The target is a MarR family winged helix-turn-helix transcriptional regulator from Alphaproteobacteria: MHSDDRTNNLLGALVVALGDAMRASVEKASGHGVTASAALATAFFYPGKSVDALRRILGLSAAGATRLIDRLQADGLVERRTSLDDGRSRAVLLTEAGSKCADEVLEARRAVYSRALAVLSTDERNQLARMLDTMLTALTPDRATCDRTCRLCDIAACPQDICPVELAALRVEGAE

The starting design is a 65-residue minibinder: MRFGEKLTEEEVEQILYFLPYLINFFFKELKDPEDPDDSEEIMERFQKYLDFYLDRIEKYEKENQ

Folding the sequences together gives this model.
Amino acid sequence: MHSDDRTNNLLGALVVALGDAMRASVEKASGHGVTASAALATAFFYPGKSVDALRRILGLSAAGATRLIDRLQADGLVERRTSLDDGRSRAVLLTEAGSKCADEVLEARRAVYSRALAVLSTDERNQLARMLDTMLTALTPDRATCDRTCRLCDIAACPQDICPVELAALRVEGAE
Amino acid sequence: MRFGEKLTEEEVEQILYFLPYLINFFFKELKDPEDPDDSEEIMERFQKYLDFYLDRIEKYEKENQ
């Protein structure tokens, strides 16, 4: 067995283990699935985006995004407001209950990853951070990918001027 | 991670509309926490989020003054 084959397999296993743990923790905290939780996290950091803008970040069809936002609204977590400037689009905003839910989603996610990182030394965490920067840069060919990658991120905790996915997106935008 | 969009005046207005709800949420959490030992962590999260929104608004004002 080649060492690259083993590393590839272990990366896959890690993605499954962390993905499953994150989805379980987020669902327990919010009472919703991971895509709905991503919608809450996104609306938390970017109040006032339209359903169509959120659709692209969430990777949903127009109908799927509408159903998702309708469900969150029916549960009292979001509301829609008519645009004050033109009246043609509707801003999606979290209610107070939605903000509580989004905060709990972000904390539940952080706890899963913090527990995984806790088994590493400081030097190992620093090495991992450099490897993650490199891989995330390579995996981010445009703004759309950047925004989708970060749909569950704590945007306030990630300095935009050093974030690998944001820098990759800016580089592409500057080259146009 | 910004949707690739510069803040618009309407988005700033939506942030300003939203902020009192966020502040009220955290005020309630700090006033009557489920676990009194969580107050410092709750305050740290509140400060982090508030700084995020205020920095975005400040950047918009600077770019449009």
């Amino acid at each position: 067995m080649h060492s690259d084959d083993r590393t590839n397999n272990l990366l896959g296993a890690l993605v499954v283990a962390l993905g499953d743990a994150m989805r379980a923790s987020v669902e327990k905290a919010s009472g919703h699935g991971v895509t709905a939780s991503a919608a809450l996290a996104t609306a938390f950091f970017y109040p006032g985006k339209s359903v169509d803008a959120l659709r692209r970040i969430l990777g949903l069809s127009a109908a799927g995004a509408t159903r998702l936002i309708d469900r969150l609204q029916a549960d009292g977590l979001v509301e829609r407001r008519t645009s004050l400037d033109d009246g043609r689009s509707r801003a999606v905003l979290l209610t107070e209950a939605g903000s509580k839910c989004a905060d709990e989603v972000l904390e539940a996610r952080r706890a899963v990853y913090s527990r995984a990182l806790a088994v590493l030394s400081t030097d190992e965490r620093n090495q991992l951070a450099r490897m993650l920067d490199t891989m995330l840069t390579a995996l981010t060919p445009d703004r759309a990918t950047c925004d989708r990658t970060c749909r569950l991120c704590d945007i306030a905790a990630c300095p935009q001027d050093i974030c690998p996915v944001e820098l990759a997106a800016l580089r592409v935008e500057g080259a146009e | 991670m910004r949707f690739g969009e510069k803040l618009t005046e309407e988005e700033v207005e939506q942030i300003l509309y939203f902020l009192p709800y966020l502040i009220n949420f955290f005020f309630k959490e700090l006033k009557d926490p489920e676990d009194p030992d969580d107050s410092e962590e709750i305050m740290e999260r509140f400060q982090k989020y508030l700084d995020f929104y205020l920095d975005r608004i400040e950047k918009y004002e600077k770019e449009n003054q």

The binder lays two helices and an N-terminal loop across the target's Phe44, Phe45, Tyr46 and Pro47, with charged target residues such as Lys49, Glu96, Asp103 and Asp154 nearby. Nothing here comes from an assay: every structure and every effect on binding is computed. Each trial makes substitutions in the template, the best binder so far, which stays in place unless a variant beats it.

Up, down or flat: binding after Glu5Gln/Phe18Leu/Phe26Arg?

Prediction: Down, sharply. In the template, Glu5 forms a salt bridge with target Lys49, Phe18 rests on target Pro47, and Phe26 grazes target Asp103. The variant has no reliable bound structure. Losing a charge pair or an aromatic ring could matter, but the three effects cannot be separated.

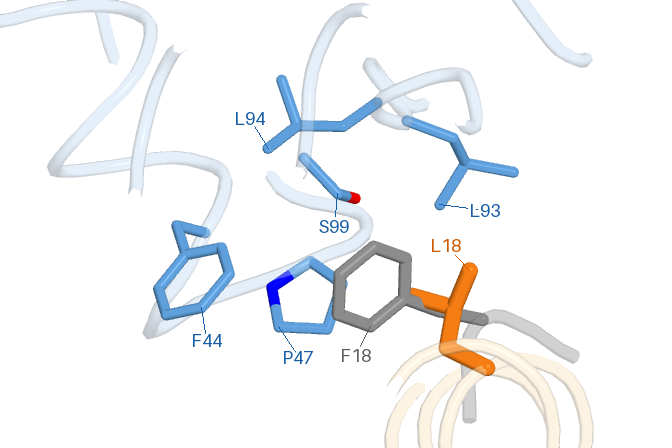
Phe18Leu near target Phe44, Pro47 and Leu94, with the old side chain gray, the new one orange and target residues blue. Throughout, dashed lines are the polar contacts of just the one model drawn; a bond that most other predictions lack is treated as absent in the text.

Does Arg45Ile weaken or strengthen binding?

Prediction: It weakens it greatly. Arg45, on the binder's second helix, pairs with target Asp103. Isoleucine is short and uncharged, and no dependable complex emerges, suggesting that this acidic patch needs a long, positive partner.

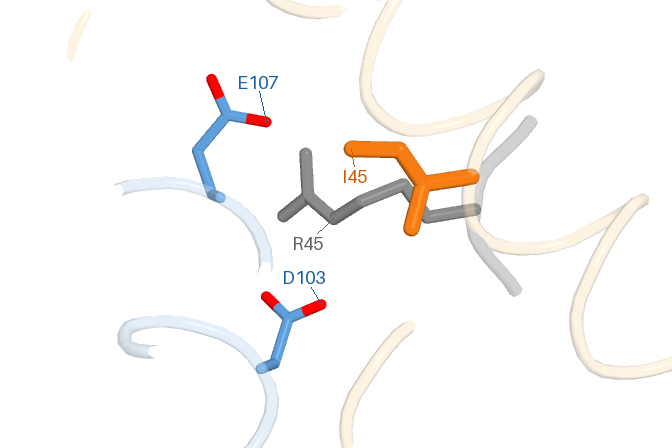
Arg45Ile with target Asp103 and Glu107.

Does Ile15Arg improve binding, or is it a liability?

Prediction: It is a serious liability. Ile15, on the first helix, sits against target Pro47. With arginine, the binder cannot be placed with confidence. A bulky, charged side chain probably fits poorly against that small nonpolar ring.

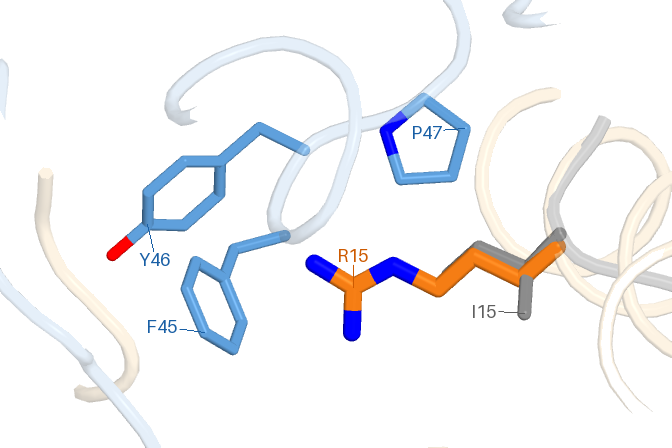
Ile15Arg with target Phe45, Tyr46 and Pro47.

Following Tyr53His, how does the binder compare with the template?

Prediction: It binds better and becomes the template. Like tyrosine, this second-helix histidine hydrogen-bonds to the backbone of target Phe44 and touches target Phe45 and Pro47. The smaller ring may simply fit more comfortably. Elsewhere, binder Phe18 reaches target Leu94 and binder Glu10 reaches target Asp85, while binder Tyr49 loses its hydrogen bond to target Asp103.

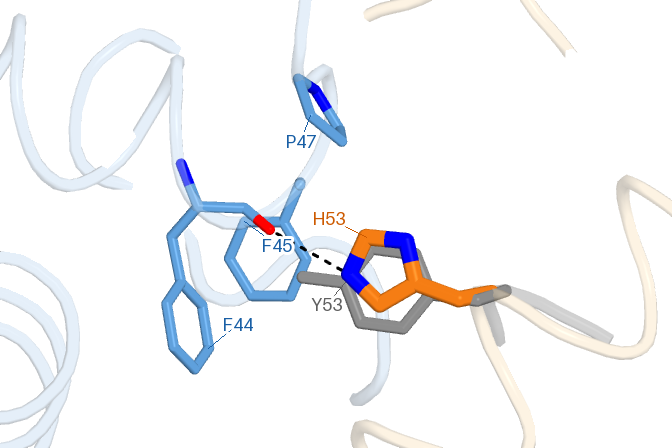
Tyr53His with target Phe44, Phe45 and Pro47.

Should the Tyr21Ile variant bind worse than the template?

Prediction: No, it should bind better, and it is carried forward. This first-helix position gives up its hydrogen bond and packing with target Glu79 but still lies against target Thr95 and Glu96. A compact, helix-compatible side chain may be worth more here than an exposed hydrogen bond.

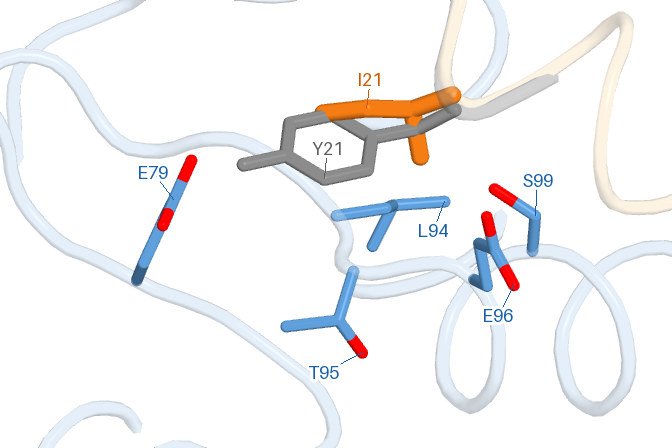
Tyr21Ile with target Glu79, Thr95 and Glu96.

Is binding up, down or flat after Phe3Tyr?

Prediction: Flat, so the template stands. Phe3, in the binder's opening loop, nestles among target Thr42, Tyr46, Lys49, Ala53 and Ile57. Tyrosine leaves that pocket and only brushes target Arg143 and Glu166. That so much contact goes at no evident cost suggests the loop has alternative arrangements.

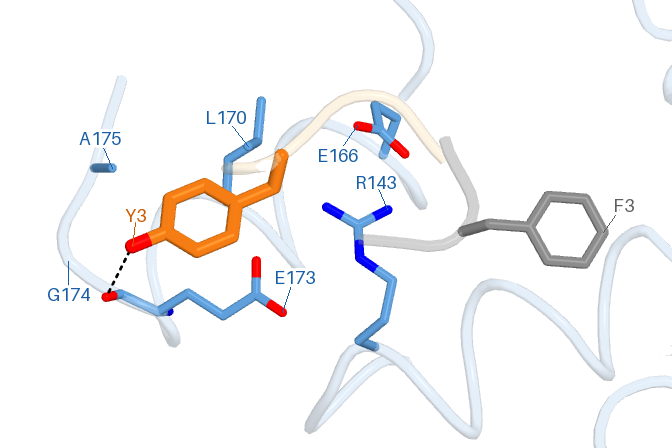
Phe3Tyr near target Arg143 and Glu166, with the old binder overlaid on the new pose.

Does Met1Pro/Arg2Gly/Phe3Leu weaken or strengthen binding?

Prediction: It strengthens it, and all three substitutions enter the template. Pro1 trades methionine's contacts with target Tyr46 and Ile57 for Ile155, keeping Asp147 and Cys150. Removing Arg2 costs a salt bridge with target Glu166 but ends a like-charge encounter with target Arg143. Leu3 lies against target Ala53, Arg56 and Ile57, and both Gly2 and Leu3 make backbone hydrogen bonds to target Asp147. The loop may be better seated, though no single substitution can take the credit.

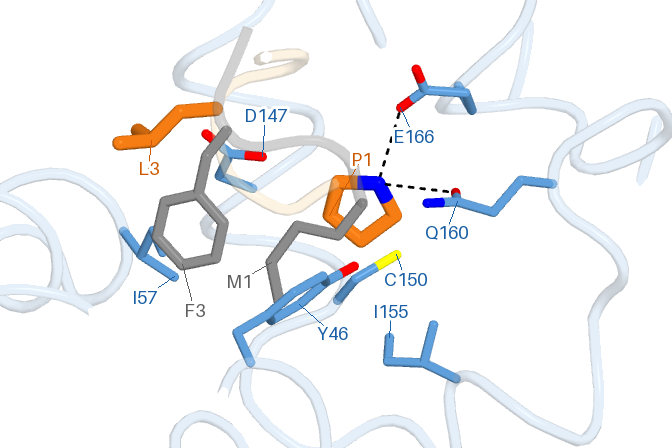
Met1Pro and Phe3Leu with target Tyr46, Ile57, Asp147, Cys150 and Ile155.

Is Lys48Arg an improvement or a liability?

Prediction: It is a liability. On the second helix, arginine keeps lysine's salt bridge with target Asp154 and its contact with target Ala156, and adds target Ala157. The binder's distant loop rearranges, but the local contacts do not explain the decline.

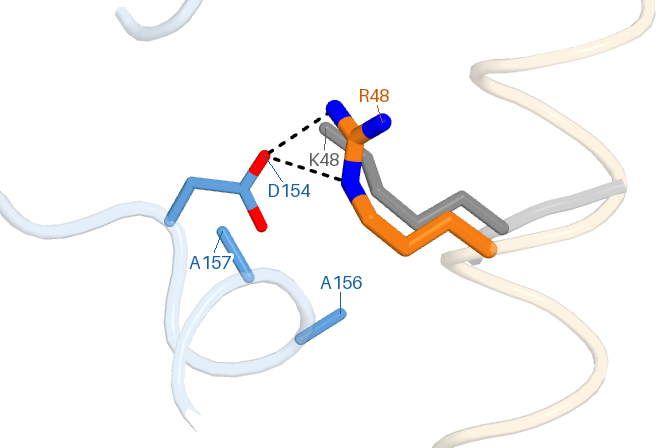
Lys48Arg with target Asp154, Ala156 and Ala157.

After Pro1Glu/Ile21Asn/Leu22Val, how does the binder compare with the template?

Prediction: It binds far worse. Glu1 abandons proline's site at target Asp147, Cys150 and Ile155. Asn21 only skims target Leu94 and Glu96, and Val22 hardly reaches target Phe44, which leucine contacted well. Nonpolar packing thins in three places, any of which could be responsible.

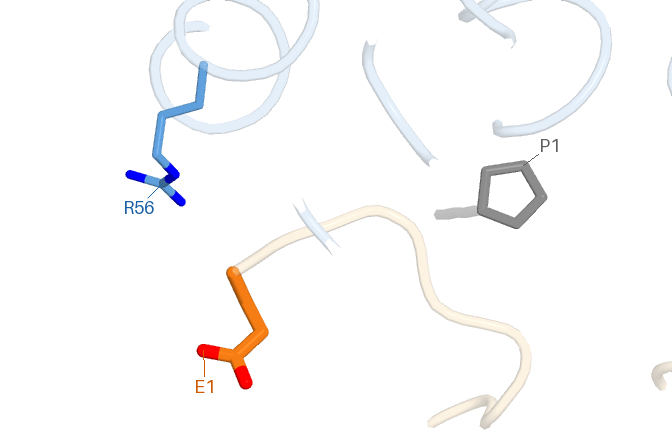
Pro1Glu near target Arg56, with the old binder overlaid on the new pose.

Would you expect Tyr49Trp to bind worse than the template?

Prediction: Yes, much worse. Binder Tyr49, on the second helix, fits against target Phe44, Phe45 and Ala156. Tryptophan keeps these, adds target Leu106 and Asp154, and hydrogen-bonds to target Asp103. More contact is not necessarily a better fit: the larger ring may strain the seating of the helix.

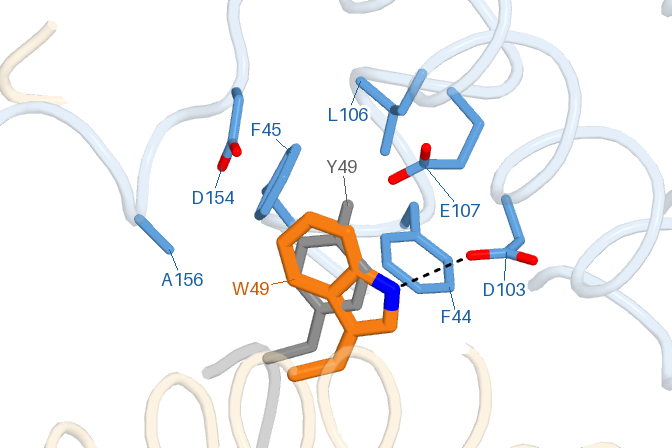
Tyr49Trp with target Phe44, Phe45, Asp103, Leu106 and Ala156.

Up, down or flat: binding after Phe52Ala?

Prediction: Down, steeply. Phe52, a helical turn from binder Tyr49, covers target Phe45, Ile155 and Ala156. Alanine's methyl group cannot span that hydrophobic patch, which probably explains why no credible bound arrangement remains.

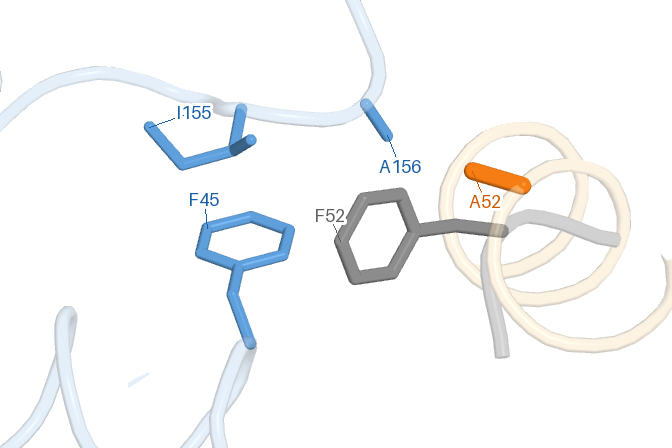
Phe52Ala with target Phe45, Ile155 and Ala156, the variant overlaid on the earlier design's pose.

Does Gln14Asn/Phe25Asn/Lys48Arg weaken or strengthen binding?

Prediction: Neither; it holds steady, and the template is unchanged. On the first helix, Asn14 loses glutamine's hydrogen bond to target Arg81 but keeps touching target Gly48 and Leu93. Asn25 exchanges phenylalanine's packing on target Ser99, Lys100 and Asp103 for hydrogen bonds to Ser99 and the Glu96 backbone. Arg48 still pairs with target Asp154. Since Lys48Arg was unfavorable alone, the asparagines may compensate, perhaps by suiting their partly polar surroundings.

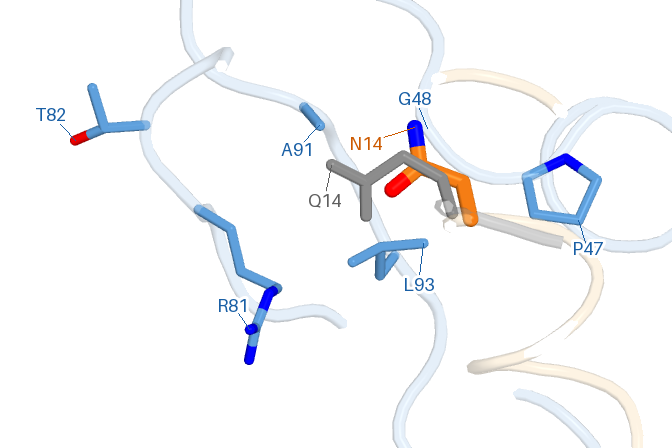
Gln14Asn with target Pro47, Gly48, Arg81 and Leu93.

Does Glu13Gln/Gln14Ser/Phe26Leu improve binding, or is it a liability?

Prediction: It is a liability. Position 13 skims target Arg81 and Leu84 either way, and Leu26 loses what was only a glancing contact. Ser14 changes most, giving up target Gly48, Arg81, Ala91 and Leu93 and touching only Pro47. Its short reach is a plausible cause, but this trial does not isolate it.

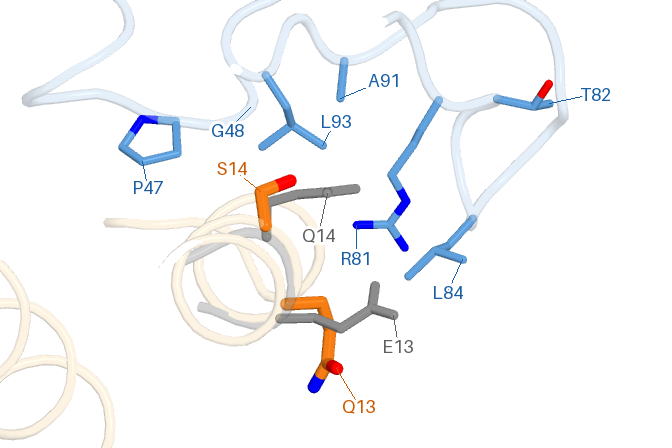
Gln14Ser and Glu13Gln with target Pro47, Arg81, Leu84 and Leu93.

Following Phe46Tyr, how does the binder compare with the template?

Prediction: It binds worse. Binder Phe46, on the second helix, has no consistent target contact, whereas tyrosine touches and hydrogen-bonds to target Asp103. Meanwhile binder Tyr49 slips off target Ala156. The new bond may come at the expense of neighboring packing.

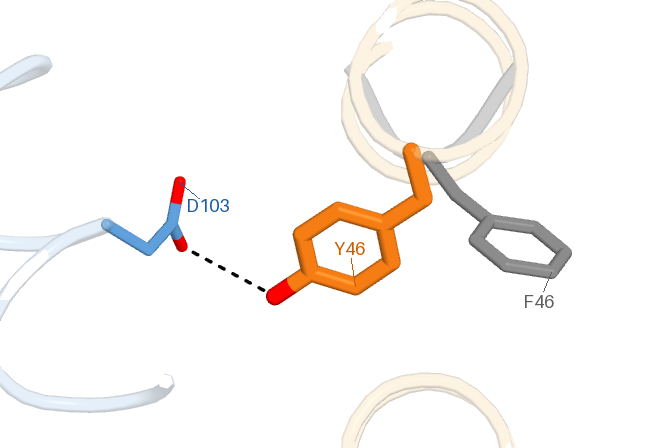
Phe46Tyr with target Asp103.

Should Leu3Lys/Glu13Asp/Arg45Lys bind worse than the template?

Prediction: Yes, worse. Lys3 leaves leucine's pocket for target Gln160 and Glu166. Lys45 keeps the salt bridge to target Asp103 but loses the one arginine now makes with target Glu107. Asp13 gains a bridge to target Arg81, while binder Glu11 loses its bridge to target Lys49. The losses appear to outweigh the gain, though their shares are unknown.

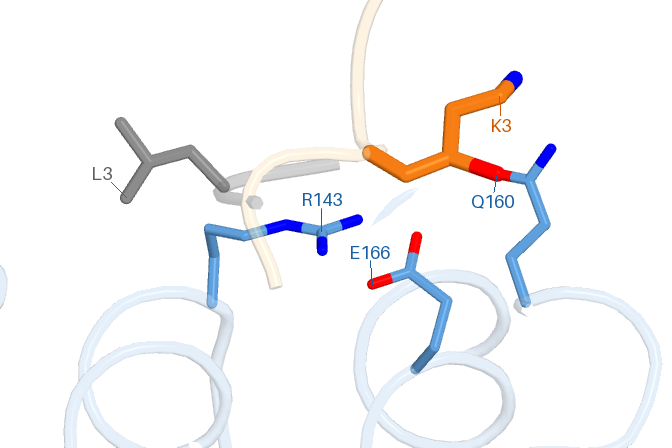
Leu3Lys near target Gln160 and Glu166, with the old binder overlaid on the new pose.

Is binding up, down or flat after Ile15Phe?

Prediction: Down, by a wide margin. Phenylalanine touches target Pro47 just as isoleucine does, and the binder's loop loses some packing, so the contacts leave the size of the drop unexplained. With arginine also unfavorable here, the likely lesson is that room is limited.

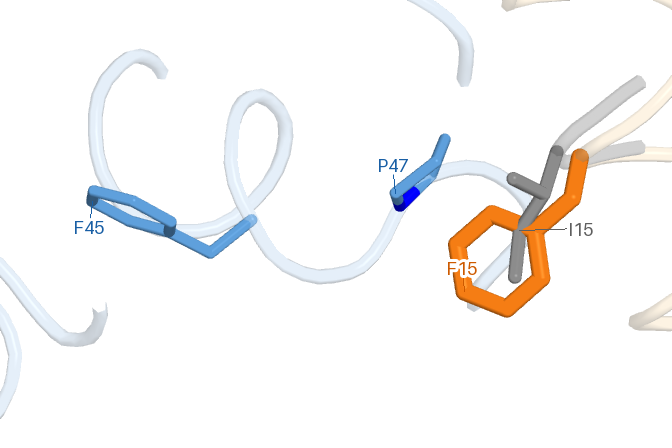
Ile15Phe with target Phe45 and Pro47.

The best design carries Met1Pro/Arg2Gly/Phe3Leu/Tyr21Ile/Tyr53His, has a confidently modelled interface, and is predicted to bind far better than the start: PGLGEKLTEEEVEQILYFLPILINFFFKELKDPEDPDDSEEIMERFQKYLDFHLDRIEKYEKENQ

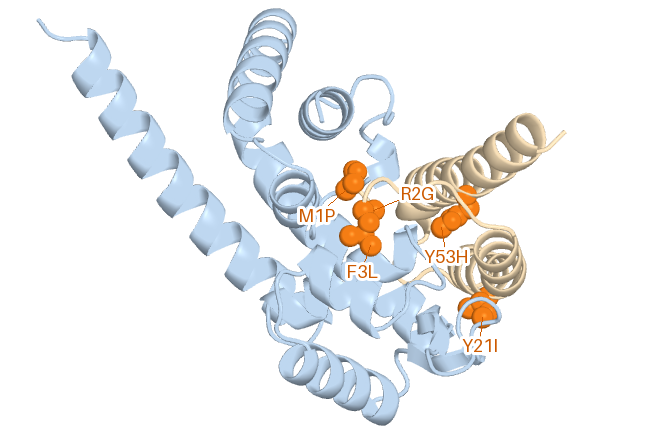
The final complex, with the target pale blue, the binder pale orange and side chains that differ from the start as orange spheres.

What does this target want? The predictions favor a closely fitted cover over its Phe44, Phe45 and Pro47: binder Ile15, Tyr49, a large hydrophobic ring at 52, and histidine at 53 bonding to the target backbone. Binder Phe18 and Leu22 complete that surface, though neither was varied alone.

Around it, they favor binder Arg45 facing target Asp103 and Glu107, binder Lys48 facing target Asp154, compact isoleucine at 21, and a Pro1, Gly2, Leu3 loop beside target Asp147. They argue against enlarging binder positions 15 or 49, shrinking 52 to alanine, or replacing Arg45 with a short nonpolar residue. An added hydrogen bond is no guarantee: both substitutions that gain one to target Asp103 are predicted to weaken binding.